# Mutations in a minibinder against a DUF4160 protein

The starting design is a helical minibinder of 82 residues that lays its first two helices against a DUF4160 domain-containing protein from Pseudomonadota.

Target sequence: MPTVLRLQGFRFFFYSNEGNPLEPAHIHIFKAGAEAKFWLSPDVQLARNDGFDAKALRTITTMIIQHRDTLEGAWHDYFS

Starting design: SMMAEILRVLARMLASAETATDVKNAVELISDAIKDPGHARMLRRYLESQGGKVLDRMSANVEKYGSKRSKAIFAGILRRLQ

Folding the sequences together gives this model.
């Protein structure tokens, strides 16, 4: 599970086998037993939330928007 | 702008919510974000640009899944968007 970023105890990563079958670019987030998935393309959108509260989701959303180019770039570099 | 992007994500979060917890998280996030009237205007413009479709889904999910408190928060959101 390649980690792309670690910020404020959040781990931003993707599963190494998710490029098959083909999906739009996305990122997984883990902290303290909670997990979320966000689509990065065509727009940033929450796909799944398991355990993050509102405060954490706001922080994650802000971080994804701030780091979108890095997250998308890492996705395409790994799965291309 | 970054805040405009955040507001779009938050609105879509509520428009796709399927549980009481998801509705609760989303209305709290939106309510907090639009305490600033400039942010409220940004959200209003986005919702108008979508022809009411996103707002209709937000309202439907609050009605279907929202607790009494979440419905009250959403009513406050609507007042700030006027």
């Amino acid at each position: 599970m390649p980690t792309v970023l670690r910020l404020q105890g959040f781990r931003f990563f993707f599963y190494s086998n998710e490029g098959n079958p083909l999906e739009p670019a996305h990122i997984h987030i883990f902290k303290a037993g909670a997990e979320a998935k966000f689509w990065l393309s065509p727009d940033v959108q929450l796909a799944r939330n398991d355990g993050f509260d509102a405060k954490a989701l706001r922080t994650i959303t802000t971080m994804i928007i701030q780091h979108r180019d890095t997250l998308e770039g890492a996705w395409h570099d790994y799965f291309s | 702008s970054m805040m405009a992007e955040i507001l779009r994500v938050l609105a879509r979060m509520l428009a796709s919510a399927e549980t009481a917890t998801d509705v609760k998280n989303a209305v709290e996030l939106i309510s907090d974000a639009i305490k600033d009237p400039g942010h409220a205007r940004m959200l209003r413009r986005y919702l108008e640009s979508q022809g009411g479709k996103v707002l209709d889904r937000m309202s439907a999910n609050v009605e279907k899944y929202g607790s009494k408190r979440s419905k009250a928060i959403f009513a406050g959101i609507l007042r700030r968007l006027q």

Along the binder's first helix, Met2, Glu5 and Ile6 meet a target helix between Arg58 and Gln66, while Val9, Arg12 and Met13 reach the target's Val44, Asp43 and Leu46, respectively. From the second helix, Asn25 and Leu29 rest against target Ala54. All structures and outcomes here come from computation, not from measurement.

## Proline in place of Ile6

The binder's Ile6 lies against target Arg58, Thr62 and Ile65. With proline here, is the design expected to keep, gain or lose binding?

It is expected to lose a great deal. No reliable bound arrangement emerges, probably because proline disrupts the helix and removes a hydrophobic contact. The start remains the running best.

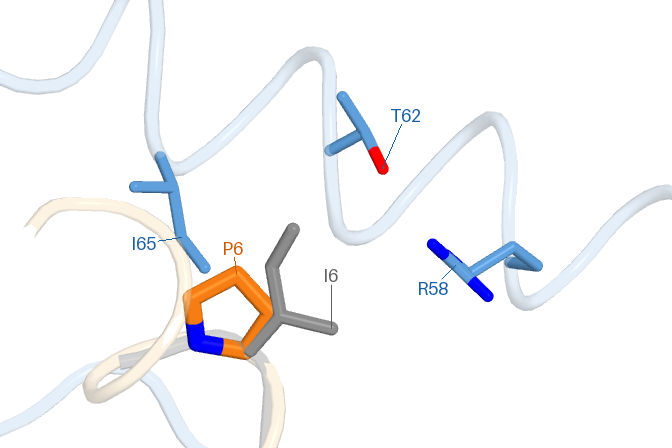
Proline (orange) in place of Ile6 (gray), laid onto the earlier pose, with target Arg58, Thr62 and Ile65 (blue). Throughout, dashed lines are the polar contacts of just the one model drawn; only those that persist from model to model count as bonds in the text.

## Asparagine in place of Ser16

Ser16, on the binder's first helix, has no steady target contact. Is asparagine worth pursuing?

Yes, predicted binding improves, making this the running best. Asn16 only grazes target Gln45; its longer polar side chain may help, though so faint a contact explains little.

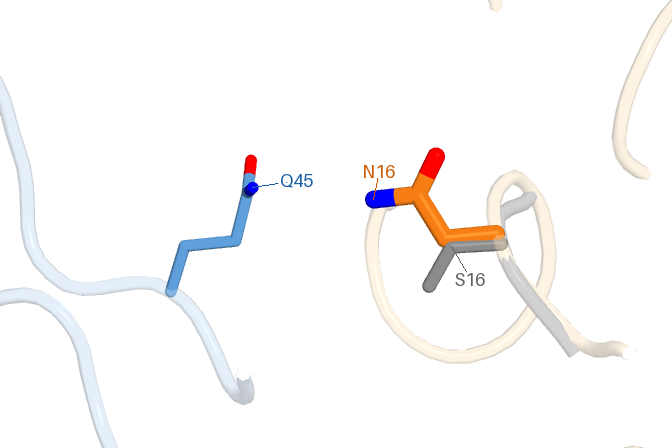
Asparagine in place of Ser16, with target Gln45.

## Leucine in place of Glu5

The binder's Glu5 leans on target Ile65. True or false: leucine here strengthens predicted binding?

False; it weakens, and glutamate stays. Leucine also meets Ile65, so the contacts leave the loss unexplained.

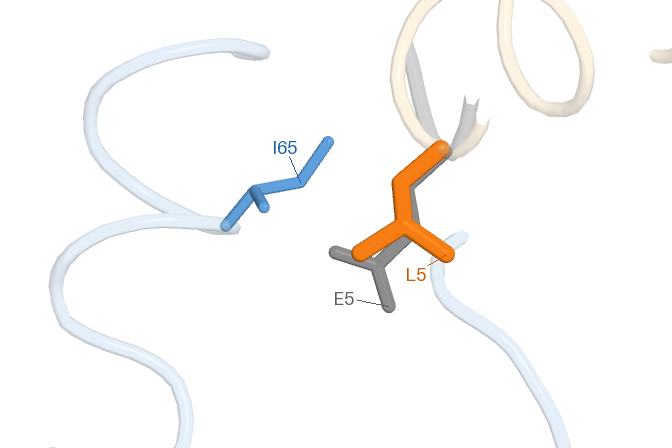
Leucine in place of Glu5, with target Ile65.

## Asparagine in place of Met13

The binder's Met13 rests on Leu46, in a target strand. Is asparagine a help, a hindrance or neither?

It is predicted to be a severe hindrance and is dropped. The binder cannot be placed with confidence, suggesting that a short polar group suits this hydrophobic patch poorly.

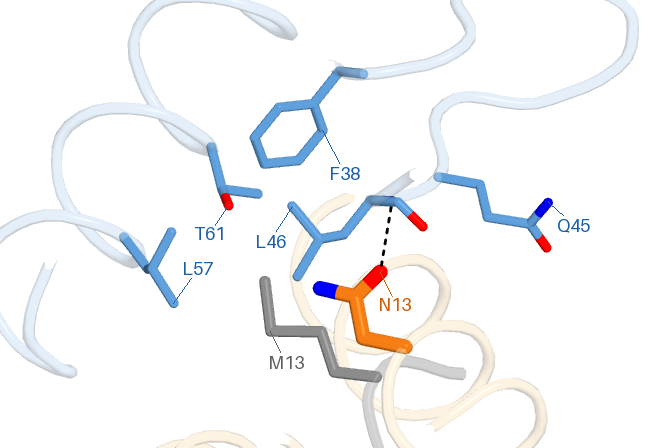
Asparagine in place of Met13, with target Phe38, Leu46 and Leu57.

## Glutamine in place of Met13

Glutamine comes closer to the length of the binder's Met13, which reaches target Leu46. Should this design keep, gain or lose binding?

A large loss is predicted, so methionine stays. The placement is again uncertain, which suggests that the patch needs nonpolar character as well as reach.

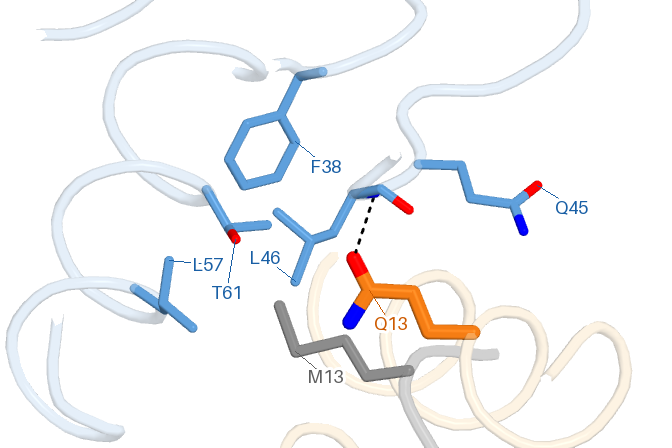
Glutamine in place of Met13, with target Phe38, Leu46 and Leu57.

## Threonine in place of Val9

The binder's Val9 sits against target Val44 and Thr61. Is the similarly shaped threonine worth pursuing?

No, modelled binding is far worse, and valine stays. No convincing complex forms. Threonine trades a methyl for a hydroxyl, which is probably costly to bury here.

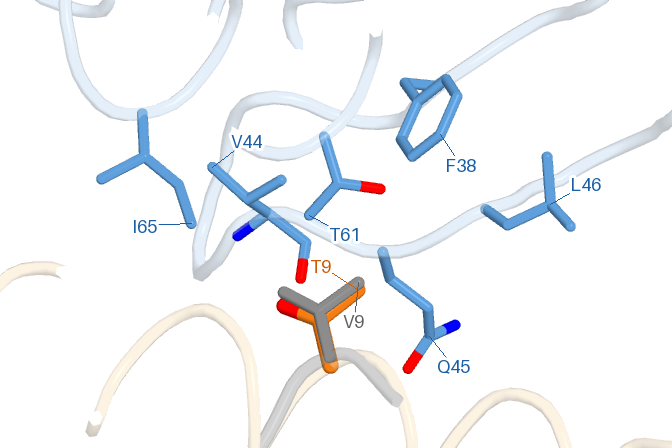
Threonine in place of Val9, laid onto the earlier pose, with target Val44 and Thr61.

## Tyrosine in place of Asn25

In the running best, Asn25 touches target Ala54 and Leu57. True or false: tyrosine here improves binding?

False; predicted binding gets weaker, and asparagine stays. Tyrosine meets target Asp53 and Ala54 but misses Leu57, perhaps because the ring fits poorly at the start of the target helix.

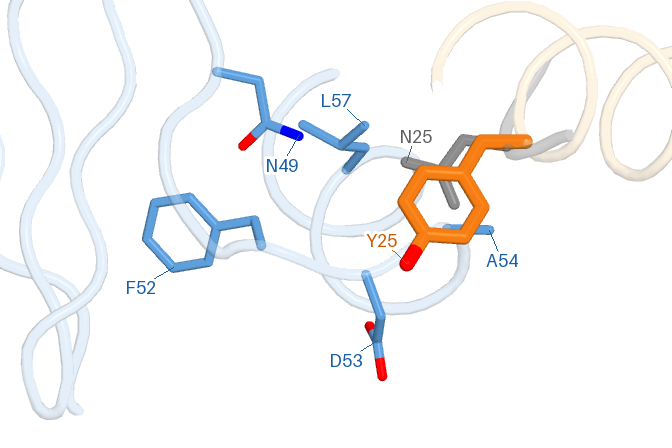
Tyrosine in place of Asn25, with target Asp53, Ala54 and Leu57.

## Asparagine in place of Arg12

The binder's Arg12, initially salt-bridged to target Asp43, only brushes Asp43 and Gln45 in the running best. Does asparagine help, hinder or do neither?

It is predicted to help and joins the running best. Asn12 has no steady target contact, but binder Glu5 gains a salt bridge with target Arg68. Removing the long arginine may let the helix settle differently.

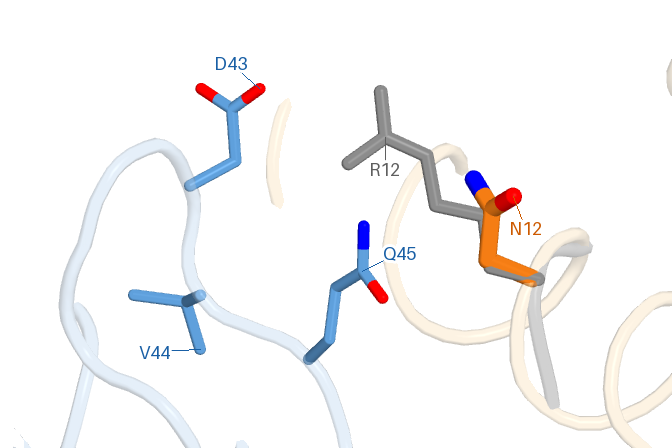
Asparagine in place of Arg12, with target Asp43, Val44 and Gln45.

## Lysine in place of Asn25

The binder's Asn25 still touches target Ala54 and Leu57. With lysine, is binding kept, gained or lost?

A loss is expected, so asparagine remains. Lysine hydrogen-bonds to the backbone of target Phe52 and meets Asp53 and Ala54. Like tyrosine it gives up Leu57, suggesting that a compact residue fits better.

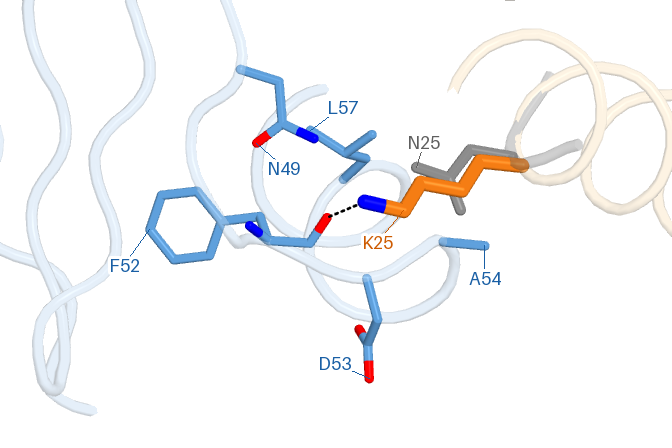
Lysine in place of Asn25, with target Phe52, Asp53 and Ala54.

## Tyrosine in place of Met13

The binder's Met13 offers target Leu46 a flexible, nonpolar chain. Is tyrosine worth pursuing instead?

No, computed binding is far worse, and methionine stays. Tyrosine reaches target Leu46 and Leu57, binder Met2 gains target Ile65, and binder Asp32 forms a salt bridge with target Arg58. However, binder Glu5 loses its bridge, and Ile6 leaves target Arg58 and Ile65. The rigid ring seems to displace the first helix.

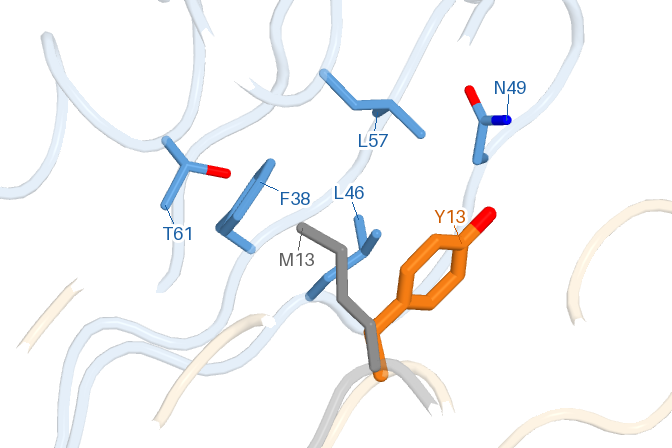
Tyrosine in place of Met13, with target Phe38, Leu46 and Leu57.

## Phenylalanine in place of Leu29

The binder's Leu29 nestles against target Ala54 and Arg58. True or false: phenylalanine strengthens binding?

False; predicted binding falls sharply, and leucine stays. The ring contacts target Leu57, Arg58 and Thr61, and binder Asn25 gains target Asp53, but binder Ile6 loses Arg58. The extra bulk may crowd this stretch of the target helix.

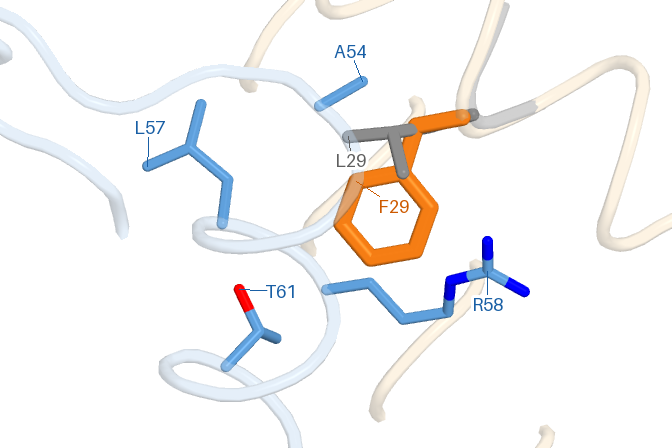
Phenylalanine in place of Leu29, with target Leu57, Arg58 and Thr61.

## Glutamate in place of Arg69

Arg69, on the binder's fifth helix, makes no lasting target contact. Is reversing its charge with glutamate a help, a hindrance or neither?

Neither, by prediction, and the running best stands. Glutamate also stays clear of the target, which probably explains the indifference, although binder Arg8 loses its contact with target Asp43 and its hydrogen bond to the Val44 backbone.

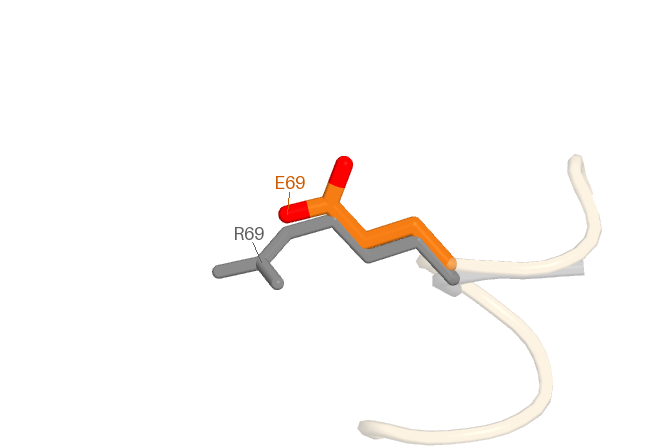
Glutamate in place of Arg69, with no target residue near enough to draw.

## Alanine in place of Ile6

The binder's Ile6 now contacts target Arg58 and Ile65. Should alanine keep, gain or lose binding?

It is expected to lose heavily, so isoleucine stays. The binder finds no dependable position. Since alanine favors helices, this points to a need for the larger hydrophobic side chain, which proline also lacks.

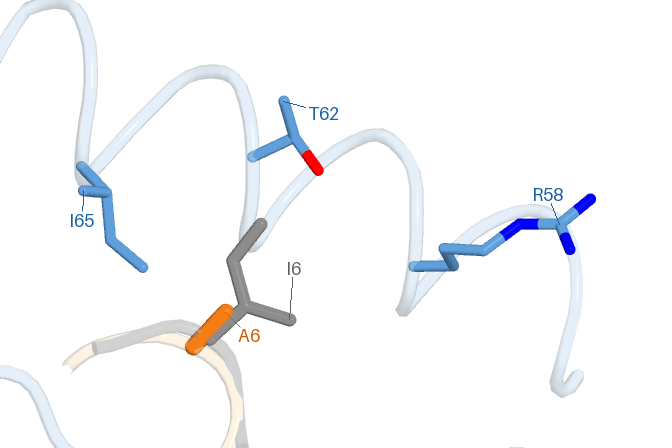
Alanine in place of Ile6, with target Arg58, Thr62 and Ile65.

## Methionine in place of Leu29

The binder's Leu29 presents a branched chain to target Ala54 and Arg58. Is unbranched methionine worth pursuing?

No, it is predicted to bind worse and is dropped. Methionine keeps both contacts and adds target Leu57, while binder Asp32 pairs with Arg58. Binder Ile6 gains target Thr62 but, as with phenylalanine, loses Arg58. Leucine's shape may fit better beside the first helix.

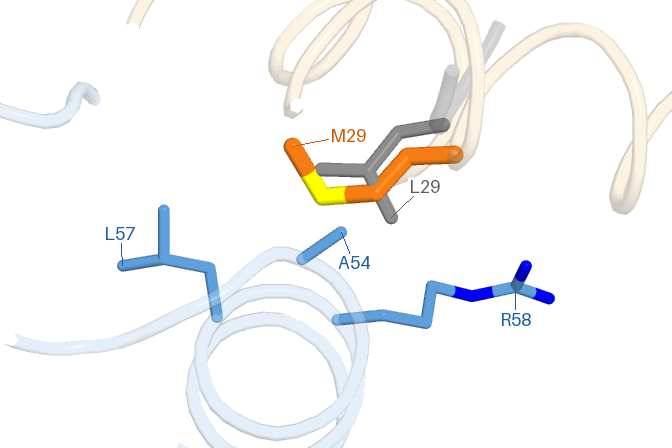
Methionine in place of Leu29, with target Ala54, Leu57 and Arg58.

## Tyrosine in place of Leu10

Leu10, on the binder's first helix, has no steady partner on the target. True or false: tyrosine strengthens binding?

True, modelled binding improves, and this becomes the running best. Tyr10 reaches target Thr61, plausibly filling unused space. Binder Asn25 gains target Asp53 and a hydrogen bond to the Phe52 backbone. Binder Ile6 loses target Arg58 here too, so that loss alone cannot explain the earlier setbacks.

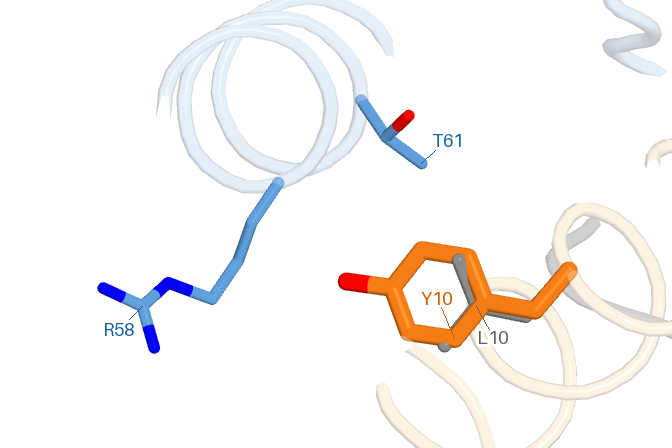
Tyrosine in place of Leu10, with target Arg58 and Thr61.

## Alanine in place of Arg8

Arg8, on the binder's first helix, only skims target Asp43. Is alanine a help, a hindrance or neither?

Neither, really: predicted binding is about the same, and arginine stays. Ala8 has no steady contact. Binder Ile6 gains target Thr61 and binder Asn16 hydrogen-bonds to target Gln45, while binder Asn25 loses its bond to target Phe52. These shifts may cancel.

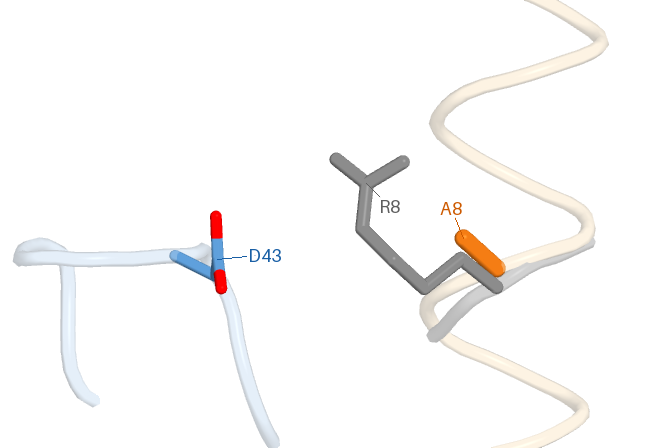
Alanine in place of Arg8, with target Asp43.

## What this target wants from a binder

The best design overall carries tyrosine in place of Leu10 and asparagine in place of both Arg12 and Ser16. It is predicted to bind far better than the start, with a confidently modelled interface.

Final design: SMMAEILRVYANMLANAETATDVKNAVELISDAIKDPGHARMLRRYLESQGGKVLDRMSANVEKYGSKRSKAIFAGILRRLQ

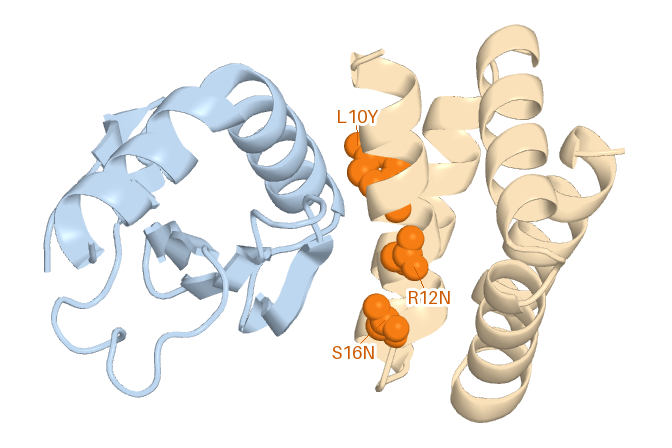
The final complex, with the target pale blue, the binder pale orange and the mutated Tyr10, Asn12 and Asn16 as orange spheres.

The predictions favor a hydrophobic face on the binder's first helix: a sizeable aliphatic Ile6 against target Ile65, a nonpolar Val9 against target Val44 and Thr61, and a flexible Met13 against target Phe38 and Leu46. Around it, they favor Tyr10 reaching target Thr61, Glu5 pairing with target Arg68, and modest polar asparagines at binder positions 12 and 16.

On the second helix, they prefer a compact Asn25, hydrogen-bonded to the backbone of target Phe52 and Ala54, and a branched Leu29 against target Ala54 and Arg58. The mutations tried at binder positions 8 and 69 matter little.

The predictions argue against proline or alanine at binder position 6, polar replacements at 9 and 13, rings at 13, 25 and 29, longer chains at 25 and 29, and leucine at 5. Added contacts do not ensure better predicted binding, so each mutation is best judged across the whole interface.